The target is a YidB family protein from an unclassified Synechococcus.

Target sequence: MDLLNSLIGGVVSAVAGDKAPALNQFIESNGGVNGLSEKFRSGGMAETFSSWVSTGDNAAITAQQVQAVMGNAQVQEMARKMGVDPAMASDFIAKALPQVIDQLTPQGKLN

Starting nanobody, numbered sequentially: QVQLVESGGGLVQAGGTLKLSCAASGSISSLSYVAWYRQAPGKQRELVASIFNGRYIRYADSVKGRFTISKDNAENTLYLRMNSLKPEDTAVYYCKAKKLEGYATKAYWGQGTQVTVSS

Computed backbone of the complex, before any changes:
Amino acid sequence: MDLLNSLIGGVVSAVAGDKAPALNQFIESNGGVNGLSEKFRSGGMAETFSSWVSTGDNAAITAQQVQAVMGNAQVQEMARKMGVDPAMASDFIAKALPQVIDQLTPQGKLN
Amino acid sequence: QVQLVESGGGLVQAGGTLKLSCAASGSISSLSYVAWYRQAPGKQRELVASIFNGRYIRYADSVKGRFTISKDNAENTLYLRMNSLKPEDTAVYYCKAKKLEGYATKAYWGQGTQVTVSS
């Protein structure tokens, strides 16, 4: 069953438009919503990620925080797929990822 | 700033139809997300239907095929048409919107409108 990939595809297209393939692959390569949750916990940003999951306000994240949590390799690969420099890729993820996580968790919880 | 006001709730017999309205103050075209949630007594608030970025529509499995969400941008109003109502649909129905403000997102909720479906 690939329900997670189906949900991600629809939501990512609505957020990212023509950048959707790059963002979709970024999310999938990091283990989807649950894998990303683990990365943000490990990076000390569990509360920020939890705000995106909850049904309330979404906290902002900076491009620098994205790079710190995801690491240089992930950001550089995203930048390559988008055709932009790593700073622009990090900024795009900072804007798009909270919206995607929010839409994938409409009930305010993971799974 | 967004304010949401629900209307159209009430008492209806099973099998009946209701149409809920949610009037938004402000520009609903600037909202990234609009939705209907519901909460029955003693239960968690749950998503019923949503429109994301004006085009991605989702329904809860329990209402799919019976409920229709729509938005009228000229009137800044979100609708939920509820057909084939069941007693299990009894709940307070809440309108929700989210607005992207920089890199943060603000959530707005209405006060709710009661829907009661009698058998």

All structures and outcomes here are computed predictions, with nothing measured in a lab.

## Candidate 1

The binder's Y56, in CDR2, lies against target G10 and V11. Its A107, in CDR3, touches target G56 and makes a backbone hydrogen bond to D57. Would Y56K/A107R lose grip on the target?

Prediction: Yes, its grip would loosen greatly. The model finds no reliable pose, so contacts cannot explain the loss, though long, charged side chains may fit poorly at either site.

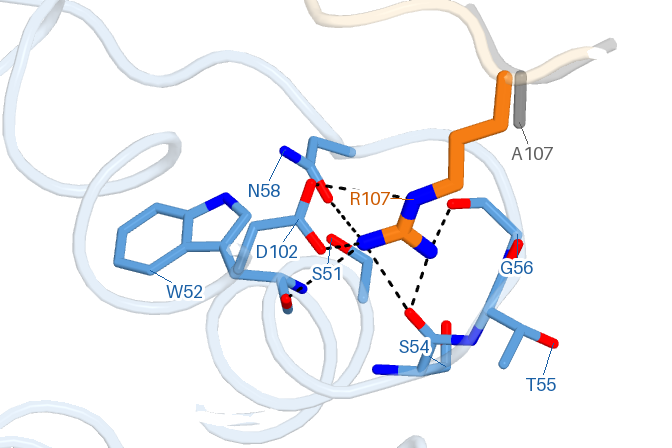
A107R near target T55, G56 and N58, with the old side chain gray, the new one orange and target residues blue. The close-ups each come from a single predicted structure, whose polar contacts are dashed; the text goes by what most predictions agree on, which may be fewer bonds.

## Candidate 2

The binder's Y33, in CDR1, rests on target Q103, and its Y56 on target G10 and V11. Does Y33K/Y56K leave binding increased, decreased or unchanged?

Prediction: Sharply decreased, again without a dependable pose. Both candidates so far share Y56K, which casts suspicion on a charge beside this nonpolar patch, but neither isolates it.

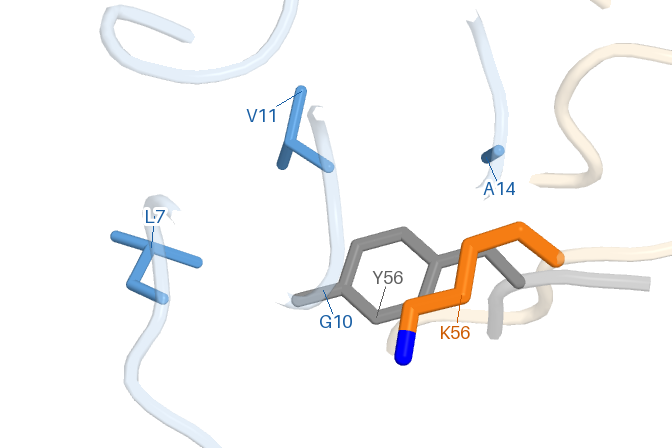
Y56K beside target L7, G10, V11 and A14.

## Candidate 3

Y33S removes the binder ring that leans on target Q103. How does it stack up against the starting design on binding?

Prediction: Ahead of it, and Y33S becomes the current lead. Serine only grazes Q103, so the gain may reflect relief from crowding.

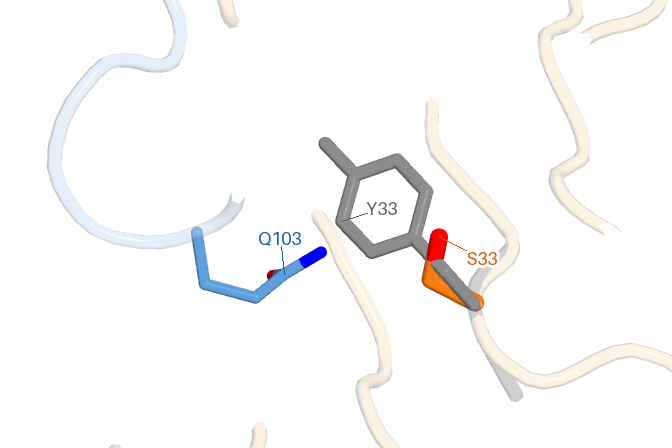
Y33S beside target Q103.

## Candidate 4

The binder's N53, in CDR2, hydrogen-bonds to the backbone of target A14, while its A107 meets target G56 and D57. How does N53M/A107N change affinity?

Prediction: Probably lowers it greatly, and no pose is trustworthy. Methionine cannot replace asparagine's hydrogen-bonding amide, and a larger residue at 107 may crowd the target loop.

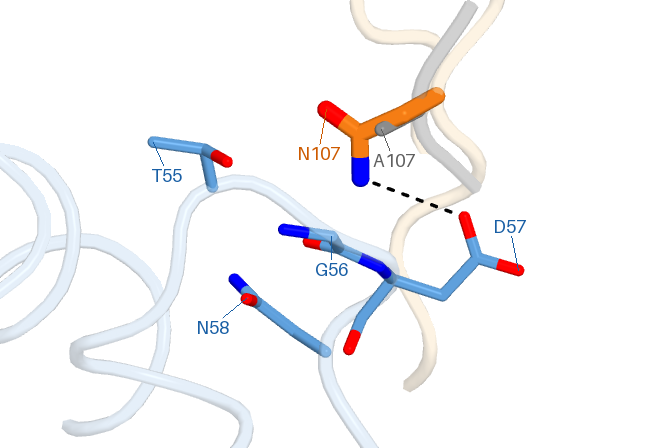
A107N by target T55, G56, D57 and N58.

## Candidate 5

The binder's Y103, in CDR3, nestles against target A60, D91, A94 and K95 and hydrogen-bonds to D91. Its A107 adjoins target G56 and D57. Would Y103N/A107I weaken the binder's hold?

Prediction: Yes, severely. The model cannot place the binder with confidence. Losing the broad tyrosine ring, adding bulk at 107, or both could be responsible.

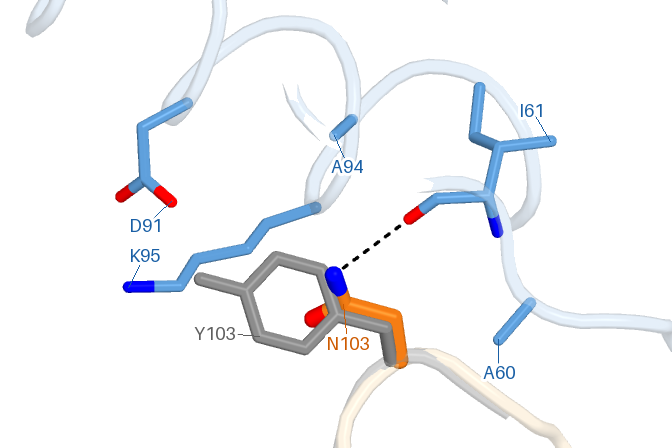
Y103N among target A60, D91, A94 and K95.

## Candidate 6

The binder's K98, in CDR3, forms a salt bridge with target D102 and hydrogen bonds to N58 and the G56 backbone. Its Y103 spans target A60, D91, A94 and K95. Does binding rise, fall or hold with K98N/Y103I?

Prediction: It falls steeply. Binder N98 makes only a hydrogen bond to D102, and I103 reaches only A60. The lost charge pair and ring contacts are both plausible causes.

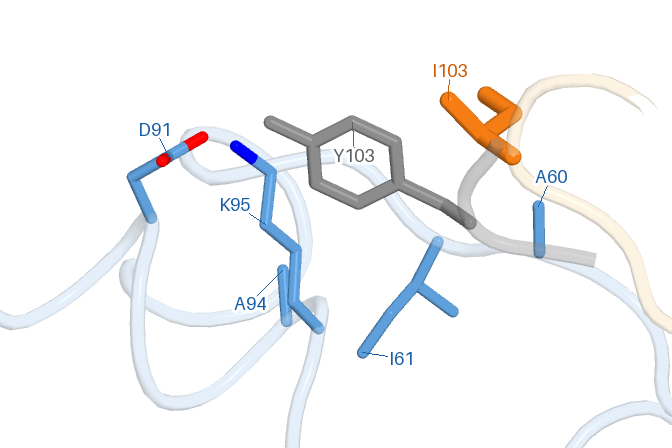
Y103I among target A60, D91, A94 and K95.

## Candidate 7

The binder's F52, in CDR2, sits against target A14, V15 and Q103. How does F52W compare with the current lead on binding?

Prediction: Behind it. Tryptophan keeps those neighbours and adds target V11. In the framework, L47 gains a backbone hydrogen bond to target Q107, while Q44 loses its bond to target K109. The larger ring may shift how the binder sits.

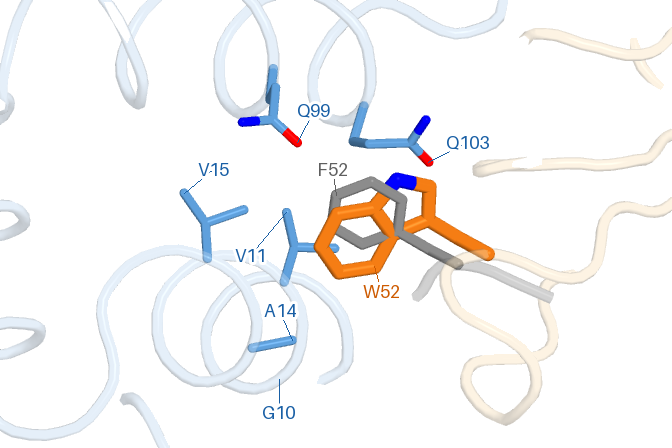
F52W near target V11, A14, V15 and Q103.

## Candidate 8

The binder's F52 touches target A14, V15 and Q103, and its Y56 covers target G10 and V11. What does F52L/Y56F do to affinity?

Prediction: Probably raises it, and both mutations join Y33S in the current lead. Binder L52 meets target V11, A14 and Q103, and F56 extends to target L7. Binder S33 now hydrogen-bonds to Q103, and N53 settles against A14. Trimmer nonpolar side chains may seat CDR2 more closely, though neither mutation can be credited alone.

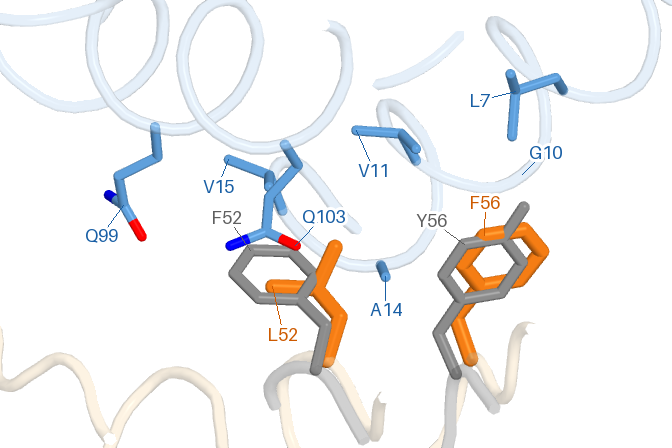
F52L/Y56F near target L7, G10, V11, A14 and Q103.

## Candidate 9

The binder's S32, in CDR1, brushes target Q99, and its F56 covers target L7, G10 and V11. Would S32G/F56L lose grip?

Prediction: Yes, its grip would loosen. Binder G32 has no lasting contact, L56 misses L7, and L100 leaves Q99. Leucine's shorter reach or glycine's flexibility could account for this.

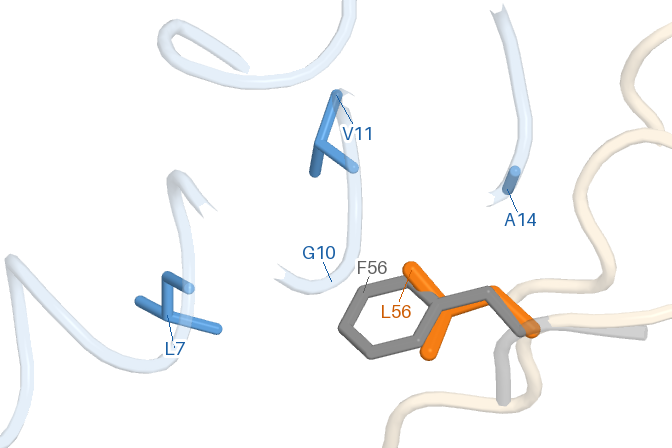
F56L beside target L7, G10 and V11.

## Candidate 10

The binder's F56 lies on target L7, G10 and V11, while its A104, in CDR3, skims target N58 and A60. Is binding increased, decreased or unchanged by F56R/A104V?

Prediction: Greatly decreased, with no convincing pose. As with lysine, a positive charge at 56 may suit the nonpolar patch poorly, although the valine could contribute.

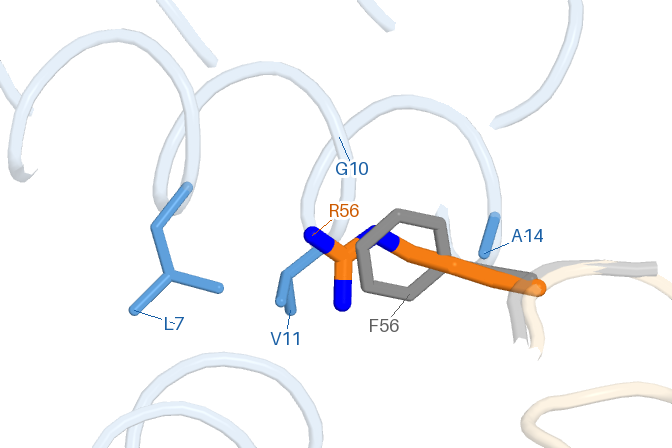
F56R beside target L7, G10 and V11.

## Candidate 11

The binder's S33 hydrogen-bonds to target Q103, and its F56 contacts target L7, G10 and V11. Where does S33L/F56W stand against the current lead on binding?

Prediction: Behind it. Leucine touches Q103 without the hydrogen bond, tryptophan reaches nothing new, and binder N53 loses its packing against target A14. The extra bulk seems to offer nothing in return for these losses.

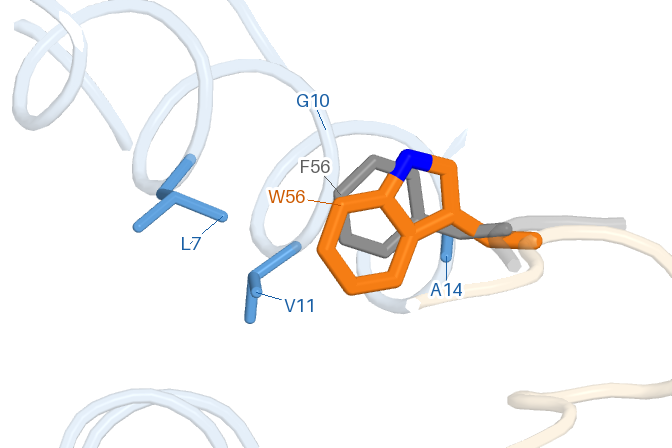
F56W beside target L7, G10 and V11.

## Candidate 12

The binder's S33 bonds to target Q103, and its Y103 engages target A60, D91, A94 and K95. How does S33D/Y103I affect affinity?

Prediction: Probably lowers it a great deal. Aspartate keeps the Q103 bond but lies near the negative target D102, and isoleucine retains only A60. CDR2 gains contacts with target Q99 and A14, while binder L100 loses Q99. Charge repulsion and the missing ring may both matter.

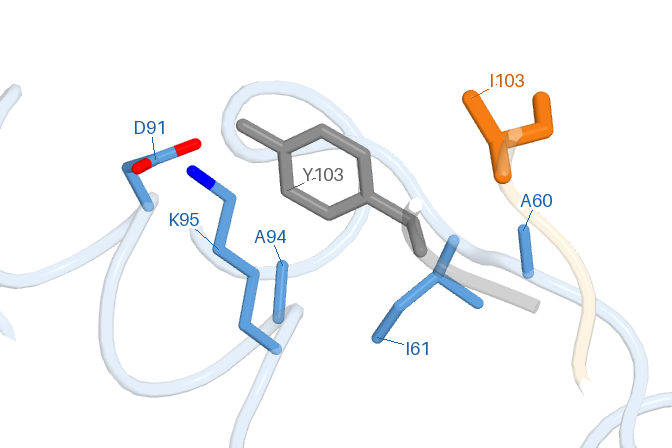
Y103I near target A60, D91, A94 and K95.

## Candidate 13

The binder's S33 bonds to target Q103, while its N53 rests on target A14 and hydrogen-bonds to that residue's backbone. Would S33Y/N53R slacken the binder's grip?

Prediction: Yes. Tyrosine and arginine still touch Q103 and A14 respectively, but both hydrogen bonds disappear. A new one from the arginine to target Q99 apparently does not compensate.

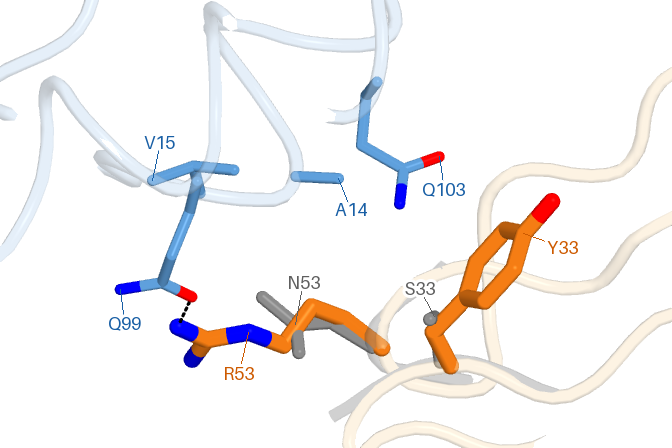
S33Y/N53R near target A14, Q99 and Q103.

## Candidate 14

The binder's S33 hydrogen-bonds to target Q103, and its K96, in CDR3, to the backbone of target T55. Does S33P/K96Y increase binding, decrease it or leave it unchanged?

Prediction: It decreases markedly. Proline touches Q103 without bonding, while tyrosine keeps the T55 bond and adds packing. Binder R55 gains a hydrogen bond to the target A14 backbone, but binder L100 and Y103 lose target Q99 and A94 respectively, which suggests a displaced CDR3.

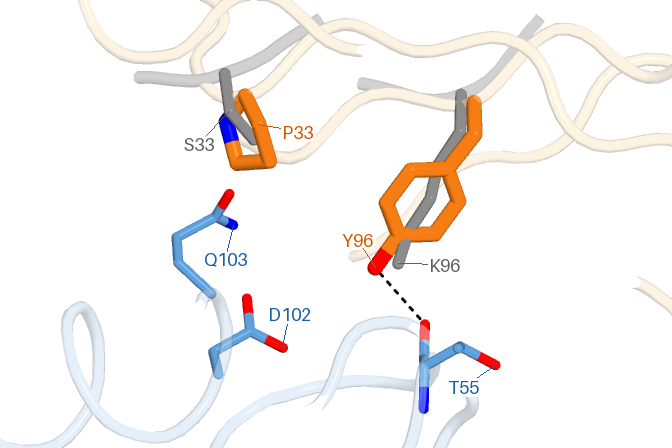
S33P/K96Y near target T55, D102 and Q103.

## Candidate 15

The binder's V34, in CDR1, has no persistent target contact. Its T105, in CDR3, lies against target N58, their backbones hydrogen-bonded. How does V34L/T105S measure up to the current lead on binding?

Prediction: Ahead of it, and both mutations are carried forward. Serine keeps the backbone bond and adds another hydrogen bond to N58, while leucine stays off the target. Binder Y37, K96 and A104 gain packing against target P106, T55 and A60 respectively, though N53 loses its packing on target A14. The new bond may help, as may an indirect effect of the leucine.

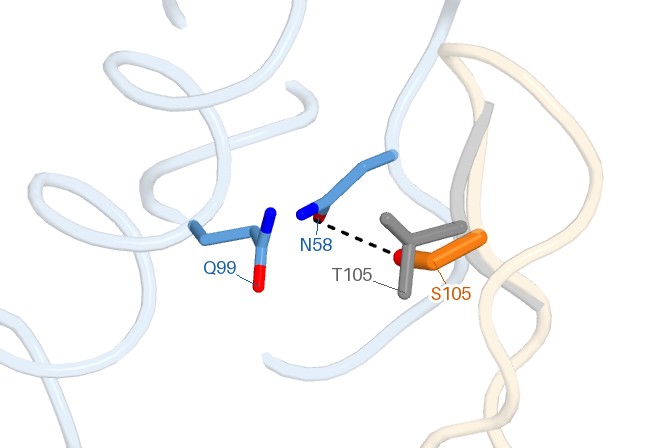
T105S near target N58 and Q99.

## Candidate 16

The binder's F56 covers target L7, G10 and V11, and its S105 bonds to target N58 through backbone and side chain. How does F56D/S105G alter affinity?

Prediction: Probably lowers it. Aspartate touches target G10 and A14 but leaves L7 and V11, glycine keeps only the backbone bond, and binder A104 slips off target A60. Both the lost nonpolar cover and the missing hydroxyl could contribute.

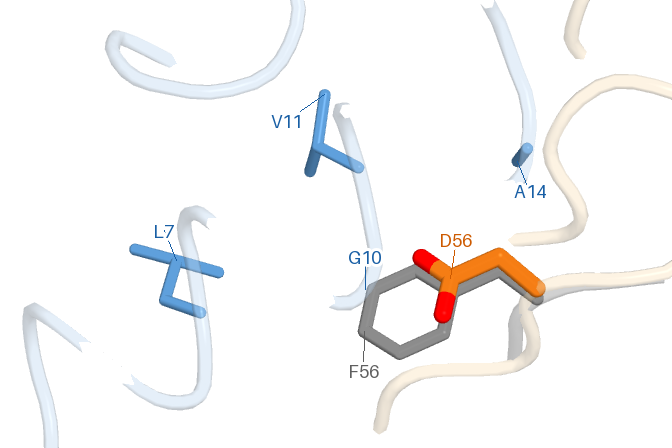
F56D beside target L7, G10, V11 and A14.

## Candidate 17

The binder's S33 and S105 hydrogen-bond to target Q103 and N58 respectively. Would restoring the starting residues with S33Y/S105T cost grip?

Prediction: Yes, a great deal. Both side chains trade hydrogen bonds for packing, although the backbone bond to N58 survives. Binder K98 gains packing on target D102, but Y37 and K96 lose theirs on target P106 and T55, and Q44 loses its bond to target K109. Small polar residues here may let the whole interface close more snugly.

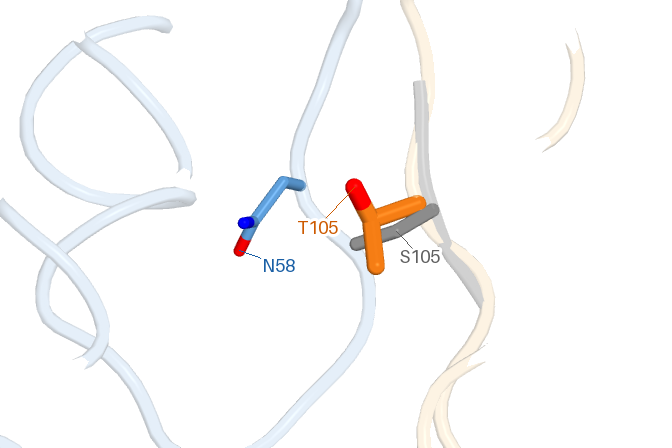
S105T beside target N58.

## What does this target want from a binder?

The best design is candidate 15, carrying Y33S/V34L/F52L/Y56F/T105S. It is predicted to bind far better than the start, with a confidently modelled interface.

Final sequence: QVQLVESGGGLVQAGGTLKLSCAASGSISSLSSLAWYRQAPGKQRELVASILNGRFIRYADSVKGRFTISKDNAENTLYLRMNSLKPEDTAVYYCKAKKLEGYASKAYWGQGTQVTVSS

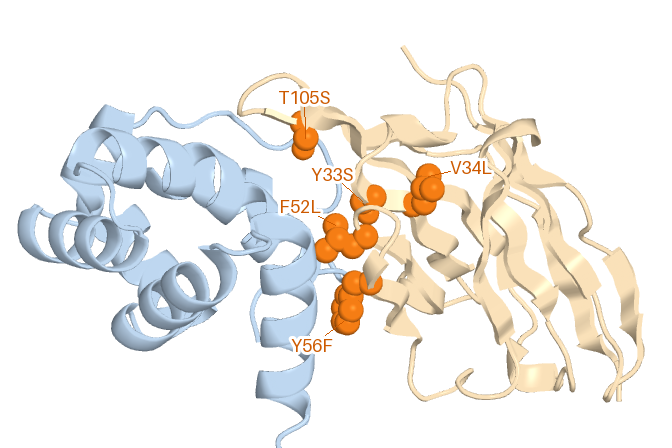
The final complex, with the target pale blue, the binder pale orange and side chains that differ from the start as orange spheres.

Against the target's helical L7, G10, V11 and A14, the predictions favor moderately sized nonpolar residues in CDR2, namely L52 and F56, with N53 bonding to the target backbone. They also favor small hydrogen-bonding serines at binder positions 33 and 105, facing target Q103 and N58. Of the retained mutations, only Y33S is shown to help on its own.

In CDR3, the favored designs keep K98 paired with target D102, the Y103 ring across target A60, D91, A94 and K95, and K96, K106 and a small A107 along the target's T55 to D57 loop. Framework Y37 and L47 hold target P106.

The predictions argue against tryptophan at binder position 52. With less certainty, because these mutations come in pairs, they also argue against charge at 56, bulk, proline or negative charge at 33, larger residues at 107, and replacing N53, K98 or Y103.